# Designing a minibinder for a RAMP superfamily CRISPR-associated protein

The target is a RAMP superfamily CRISPR-associated protein from Vibrio metschnikovii, possibly just one domain of it.

Target sequence: MDKQISIAFQNFWHIGTGIGQGSLVDATLAKDSNGLPYVPGRQLKGLLREAVKTLQLSGQFDTELDPELNIETLLFGSRSQAEDTTEGKLARFETHAGMVQIGNGELAPEDQEALVNQPQLKTALYPRLYQTAINLETGTAERTSLRGQEVCLPLTLYAPISWNNRAQNPDIRKLQDQLASHEVCNFVLELACQMLPAIGANRTRGLGEVVVTLLDKEKK

Starting binder sequence: SKEIEKQYREIFEEVAERLKKEGIKSKNLRLIYFMQEVRKRFGEPDSEERYRVFQESWRELLSQ

Co-folded model of the target and the binder:
């Protein structure tokens, strides 16, 4: 069964180039060649990887899965020579492919077609928000002192996701087989999606809040 | 304030009705057309109050 991730932005979100900015943002979002927004799949993968790691460290999988399995690295691949093994289930320097593949988060095909065919609609995707300054003498807001920030409308995007046992090392592949059950990987990834609070820049200012959901792809 | 809310609700209802007649069910396209109409009639929302009302109107659109 084919799966996808629904990424429903709840607030405006920031799209920037990141060039020369200095701050951040591992989840900086980009525009494609048609000027449309997307979330890069490798950034989604990194966010989900961190969510799975957090769930695993908190014991959320201990009743369903062998607690000595490193579920994060089996799903997402070994980390390069980092401290991926804590107590010796994987060799410290051994590398392997992960089970999970994630594509870009994109507008649904219907949305993309409409926007490509009506370029004037694309300008509505990216409003500018003006932040209110605080008047230091009164403690009240002033509306005139801040530069506009380009953001994207709170759209819903979709990323394809799949999982297979892919490691070349047969011992690792056997461990991945314990997770290859559609129900087990689905369970883990569903919880990881629920852990994601925001994507993008300026998350501490309330931008980029998301509800992320693992869904079946609609079949034709 | 209340006048802004009324203005945006009228645009929301016009956009929703237009898209319903055209058979367009995408929530993304509803939001995009709503922003387009707001900009056509009032320019870019240029104040914190107008953005707040825009977001509240948009959230109503999603709930329907």
């Amino acid at each position: 069964m084919d799966k996808q991730i629904s990424i429903a932005f709840q607030n405006f979100w920031h799209i920037g180039t990141g060039i020369g900015q200095g701050s951040l943002v591992d989840a900086t979002l980009a525009k494609d060649s048609n000027g449309l927004p997307y979330v890069p799949g490798r950034q989604l993968k990194g966010l989900l990887r961190e969510a799975v790691k957090t769930l695993q460290l908190s014991g959320q999988f201990d009743t369903e899965l062998d607690p000595e399995l490193n579920i994060e690295t089996l799903l997402f691949g070994s980390r390069s020579q980092a401290e991926d093994t804590t107590e010796g289930k994987l060799a410290r320097f051994e590398t392997h492919a992960g089970m999970v593949q994630i594509g870009n988060g994109e507008l649904a095909p219907e949305d993309q077609e409409a926007l490509v065919n009506q370029p004037q609609l694309k300008t509505a995707l990216y409003p500018r928000l003006y932040q209110t300054a605080i008047n230091l003498e009164t403690g009240t807001a002033e509306r005139t002192s801040l530069r506009g920030q380009e953001v994207c409308l709170p759209l819903t995007l979709y990323a394809p996701i799949s999982w297979n046992n892919r490691a070349q090392n047969p011992d690792i592949r056997k461990l991945q087989d314990q997770l290859a059950s559609h129900e087990v990987c689905n369970f883990v990834l569903e919880l990881a999606c629920q852990m994601l609070p925001a994507i993008g820049a300026n998350r501490t200012r309330g931008l980029g809040e998301v509800v992320v959901t693992l869904l079946d792809k609609e079949k034709k | 304030s209340k006048e802004i809310e009324k203005q945006y609700r009228e645009i929301f209802e016009e956009v929703a009705e237009r898209l319903k007649k055209e058979g367009i069910k995408s929530k993304n396209l509803r939001l995009i057309y709503f922003m387009q109409e707001v900009r056509k009639r009032f320019g870019e929302p240029d104040s914190e109050e107008r953005y707040r009302v825009f977001q509240e109107s948009w959230r109503e659109l999603l709930s329907q």

All structures and outcomes here are computed predictions, not measurements.

## Helix 2 and the target's leucines

The takeaway for the first design, N28F+Q36I, is that predicted binding deteriorates. The binder's Asn28, in helix 2, hydrogen-bonds to target Asp111 and the Thr156 backbone. Phenylalanine reaches nearby leucines but cannot make those bonds, which may explain the loss. Binder Ser26 also loses its bond to Asp111, and position 36 shifts from target Leu121 to Ala124. The starting binder remains the current lead.

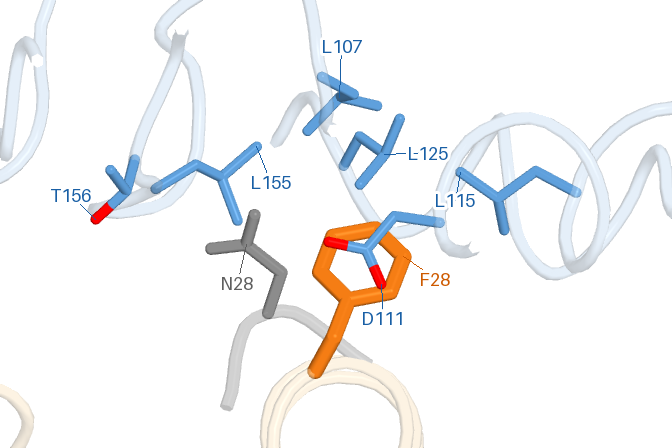
N28F is shown near target Asp111, Leu155 and Thr156, with the old side chain gray, the new one orange and target residues blue. The close-ups each come from a single predicted structure, whose polar contacts are dashed; a bond that most other predictions lack is treated as absent in the text.

Against the current lead, E5K+I32T+Q36K+Y51M is predicted to make a better binder. The smaller Thr32 keeps target Leu121, Leu125 and Leu153 while releasing Leu115 and Leu155. In helix 3, Met51 gives up tyrosine's hydrogen bond to the target's Arg128 backbone but adds Pro127 and Val151 to its Phe12 and Leu129 contacts, so a flexible, nonpolar chain may fit better. Binder Asp46 gains a backbone bond with target Tyr130. Lys36 still rests on Leu121, and Lys5 makes no lasting contact. No mutation can be credited alone, and all four carry forward.

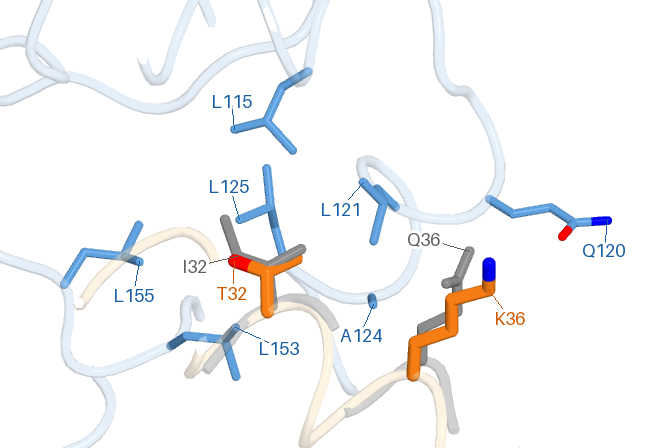
I32T and Q36K are shown with target Leu115, Leu121, Leu125 and Leu153.

## Helix 3 and the flanking loops

When it comes to L31F+Y33L+Q55L+R59Q, predicted binding gets much worse. Phe31 and Leu33 keep their predecessors' partners, so the visible losses lie in helix 3. Leu55 trades a hydrogen bond to the target's Gln10 backbone for contact with Phe12. Gln59 keeps its own bond to that backbone but, being neutral, loses arginine's salt bridge to target Glu209, a plausible cost.

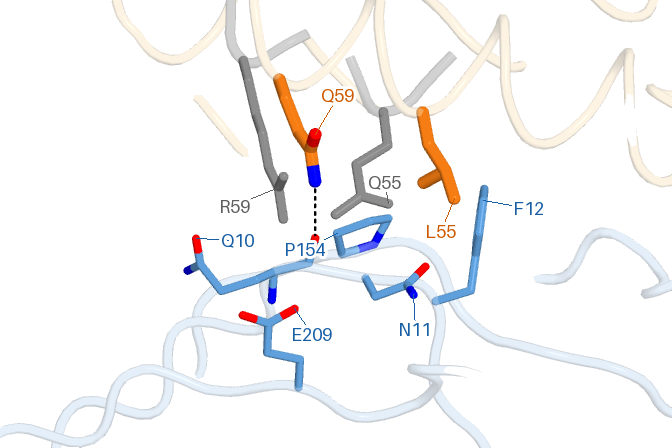
Q55L and R59Q are shown with target Gln10, Asn11, Phe12 and Glu209.

If the binder takes on S26P+R39I+E44D+E48Q, its engagement with the target will likely be severely impaired. Polar links disappear together: binder Ser26 to target Asp111, Arg39 to Thr123, Glu44 to the Arg128 backbone, and Glu48's salt bridge to Arg205. The binder settles into a different pose, perhaps because these links jointly set its orientation.

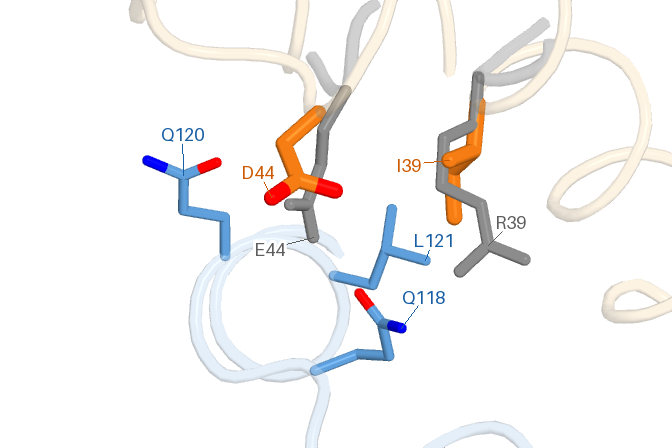
R39I and E44D are shown near target Gln118, Gln120 and Leu121, with the old binder laid onto the new pose.

## Along helix 2

For N28L+L29F+R39E+E44S, the predicted takeaway is that binding deteriorates sharply. Leu28 cannot make asparagine's hydrogen bonds, and the bulkier Phe29 moves from target Asp111 and Leu115 toward Gln118 and Leu121. Glu39 only grazes target Pro127, while Ser44 loses touch. Binder Leu31 and Thr32 also come away from target Leu153, suggesting that the whole helix sits less well.

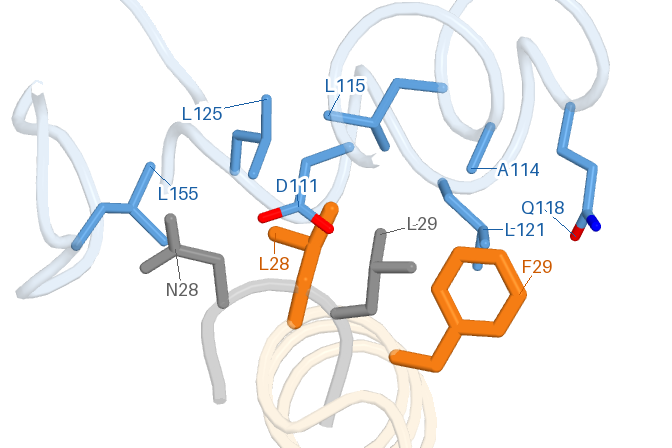
N28L and L29F are shown with target Asp111, Ala114, Leu115 and Gln118.

Compared with the current lead, L29M+L31V+K36P+R39I is predicted to be a far poorer binder. Met29 holds no lasting contact, the shorter Val31 loses target Leu153, and Ile39 cannot hydrogen-bond to target Thr123. Pro36 still meets Leu121, but proline lacks the backbone NH that a helix relies on and may distort helix 2.

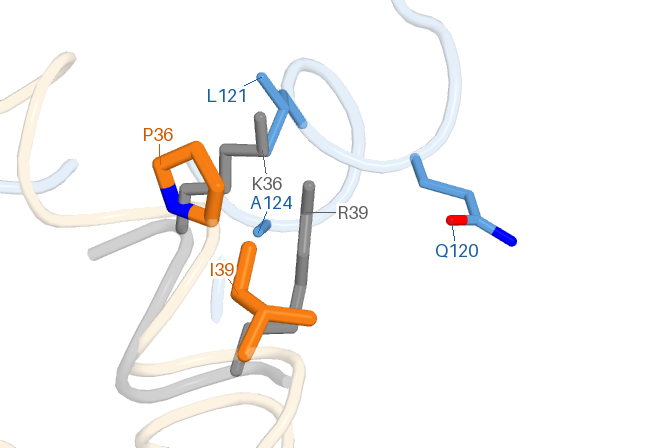
R39I and K36P are shown near target Gln120, Leu121 and Ala124, with the old binder laid onto the new pose.

With N28L+L29E+T32F+E48D, predicted binding gets much worse. The binder cannot be placed reliably, so there are no new contacts to read. On chemical grounds, Leu28 forfeits hydrogen bonds, Glu29 brings negative charge toward target Asp111, and Phe32 may crowd the target's leucines. Asp48 also shortens the side chain that reached target Arg205.

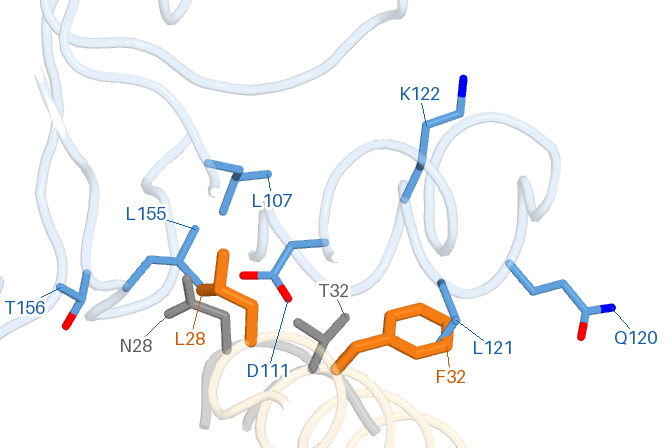
T32F and N28L are shown near target Asp111, Leu121 and Leu155, with the variant laid onto the earlier design's pose.

Should the binder adopt L29H+Y33M+M35V+Q55E, its engagement is expected to be badly impaired. The more polar His29 only brushes the target's Asp111 and Ala114, where leucine sat firmly. Val35, shorter than methionine, no longer reaches target Phe12. Met33 keeps Leu121 and Glu55 moves onto Phe12, but binder Thr32 loses target Leu153 and Glu44 loses its hold on Pro127 and Arg128.

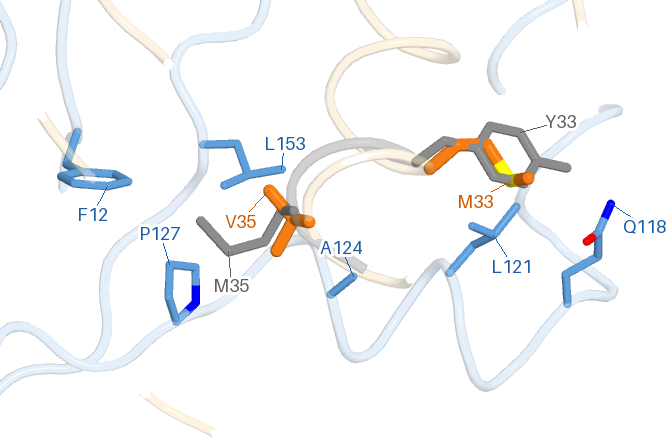
M35V and Y33M are shown with target Phe12, Leu121, Ala124 and Leu153.

## Around Phe12, Leu153 and Pro154

The takeaway for S1M+W58M is that modelled binding deteriorates. Neither original residue has a lasting target contact in the current lead, and Met1 gains none. Met58 does reach target Phe12 and Pro154, but binder Thr32 loses Leu153, Met35 loses Phe12, and Arg39's bonding to Thr123 thins. The new contacts at the edge may not make up for those lost in the middle.

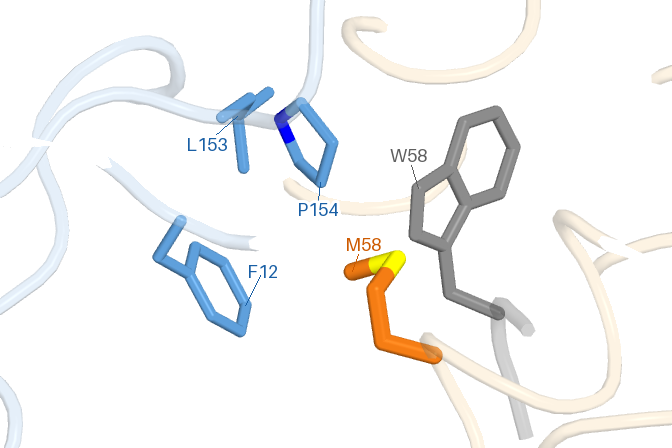
W58M is shown near target Phe12, Leu153 and Pro154, with the old binder laid onto the new pose.

Against the current lead, N28Q+L31W+E44D+E48D is predicted to bind far more poorly. Gln28, one carbon longer than asparagine, keeps the bond to the target's Thr156 backbone but loses the one to Asp111. The large Trp31 only skims target Leu153. Shortening the glutamates leaves Asp44 just grazing target Arg128, while Asp48 swaps the Arg205 salt bridge for a hydrogen bond to Thr132. Similar chemistry with a different reach seems a poor substitute here.

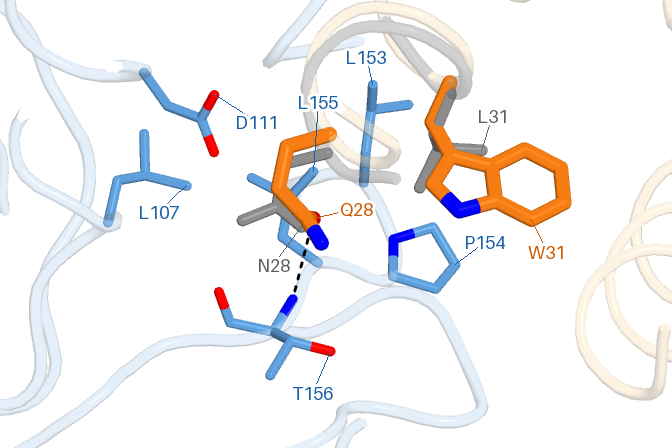
N28Q and L31W are shown with target Asp111, Leu153, Pro154 and Thr156.

As for S26H+T32L+Y33V+S47V, predicted binding gets much worse. His26 loses serine's hydrogen bond to target Asp111, and the short Val33 scarcely reaches Leu121. Leu32 gains target Leu115 and Ala124 but leaves Leu121, while its binder neighbor Leu29 loses Leu115, hinting at crowding. The loop residue at 47 is marginal before and after.

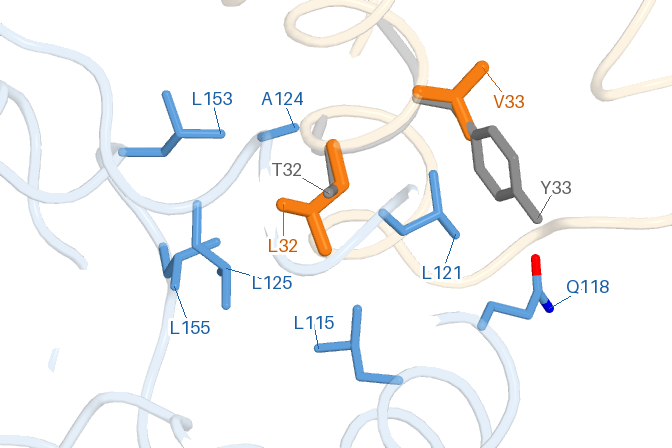
T32L and Y33V are shown with target Leu115, Leu121, Ala124 and Leu153.

If the binder takes on F42A+Q55V, its engagement will likely be enhanced. Val55 leaves glutamine's partners, target Gln10 and Asn11, to lie against Phe12, a natural match for a nonpolar side chain. Yet Leu55 and Glu55 also reached Phe12 in designs that fared badly, so that contact guarantees nothing. Position 42, in helix 2, has no lasting target contact either way, so contacts cannot explain any part it plays. Both mutations join the current lead.

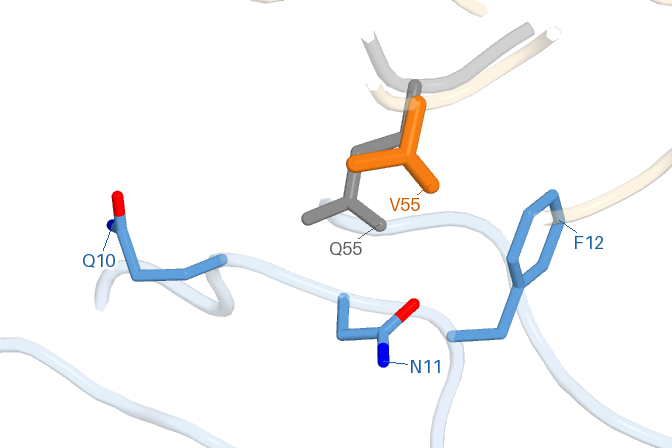
Q55V is shown with target Gln10, Asn11 and Phe12.

## The central patch and its polar rim

For L29A+L31F+K36R+R59M, the takeaway is a steep drop in predicted binding. Ala29 seems too small to replace leucine against target Asp111, Ala114 and Leu115. Phe31 keeps only Pro154, losing Leu153 and Leu155. Arg36 meets Leu121 as lysine did, but Met59 abandons both the target's Gln10 backbone and its Glu209.

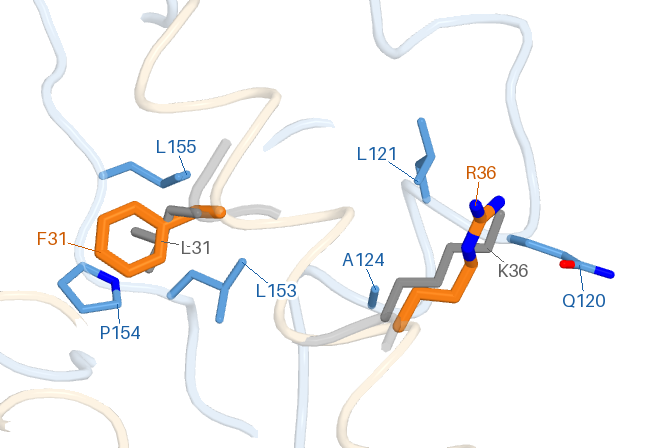
L31F and K36R are shown with target Leu121, Leu153, Pro154 and Leu155.

Set against the current lead, T32I+K36V+M51Y+F54V is predicted to be a far poorer binder. Two mutations restore starting residues: Ile32 regains target Leu115 and Leu155 but now misses Leu153, and Tyr51 recovers its Arg128 backbone bond at the expense of Pro127 and Val151. Val36 only brushes target Leu121, and Val54 only brushes Phe12. These shortened side chains prevent a clean test of the reversions.

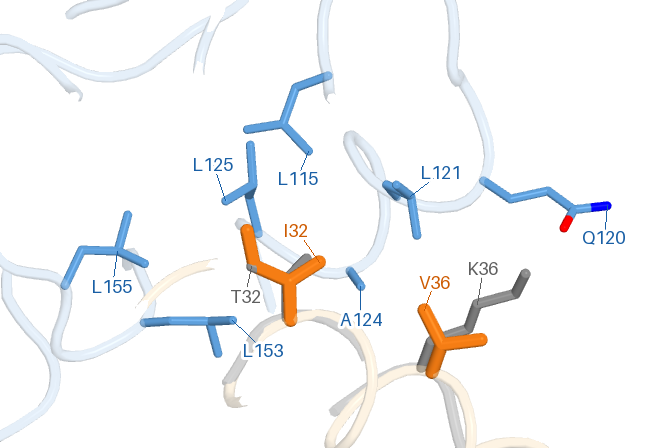
T32I and K36V are shown with target Leu115, Leu121, Leu125 and Leu153.

When it comes to L31I+T32V+E48L+W58M, predicted binding stays about where it was. Ile31 keeps all of leucine's partners, and Val32, close to threonine in shape, holds target Leu121 and Leu153 while trading Leu125 for Leu115. Leu48 replaces the salt bridge with nonpolar contact against target Leu129 and Arg205, and Met58 rests on Pro154. Preserving size at 31 and 32 may be why the set is tolerated. The current lead stays.

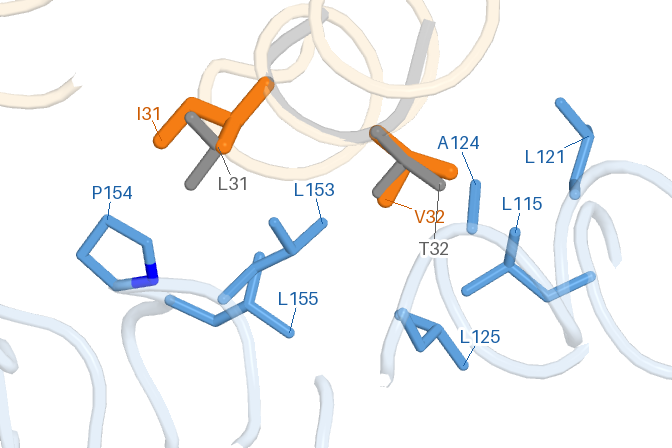
T32V and L31I are shown with target Leu115, Leu121, Leu153 and Pro154.

If the binder takes on R39M+D46S, its engagement will likely be preserved. Met39 loses the hydrogen bonds to target Thr123 but lies against Ala124 and Pro127. In the binder's loop, Ser46 gives up the salt bridge to target Arg143, gains a bond to the Arg128 backbone and keeps the backbone pairing with Tyr130. These trades may roughly cancel, and neither mutation is carried forward.

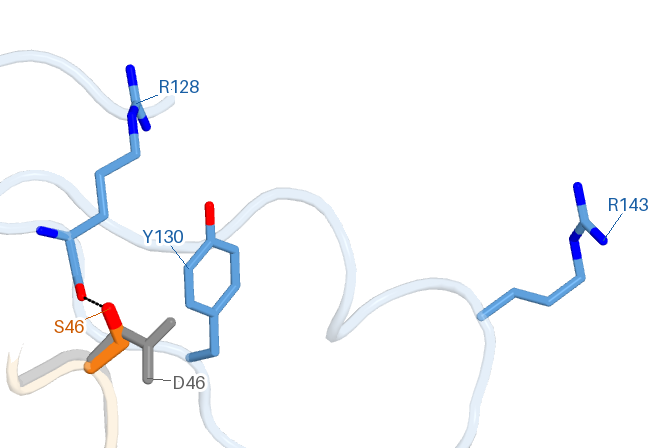
D46S is shown with target Arg128, Tyr130 and Arg143.

## What the target wants from a binder

The best design overall carries E5K+I32T+Q36K+F42A+Y51M+Q55V. It is predicted to bind far better than the starting binder, with a confidently modelled interface.

Final binder sequence: SKEIKKQYREIFEEVAERLKKEGIKSKNLRLTYFMKEVRKRAGEPDSEERMRVFVESWRELLSQ

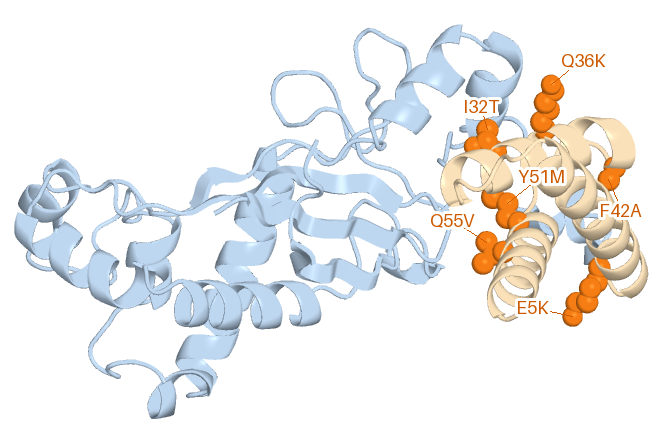
The final complex is shown with the target pale blue, the binder pale orange and side chains that differ from the start as orange spheres.

Because mutations came in groups, preferences at single positions are inferences. The predictions favor a close-fitting helix 2 across the target's Leu115, Leu121, Leu125 and Leu153. That means leucine at binder position 29, leucine or isoleucine at 31, and a compact threonine or valine at 32. Tyr33 and Lys36 cover target Leu121, while the binder's Met35, Met51, Phe54 and Val55 gather around target Phe12.

At the rim, the predictions favor keeping binder Ser26 and Asn28 bonded to target Asp111, Arg59 paired with target Glu209, and the backbone at 46 paired with target Tyr130. Other polar contacts look negotiable when something replaces them: methionine at 39, serine at 46 and leucine at 48 all appear in designs whose predicted binding holds steady.

The predictions argue against replacing the binder's Asn28 or Leu29, putting aromatic rings at 31 or 32, introducing proline into helix 2, and shortening the side chains at 33, 35, 36 or 54.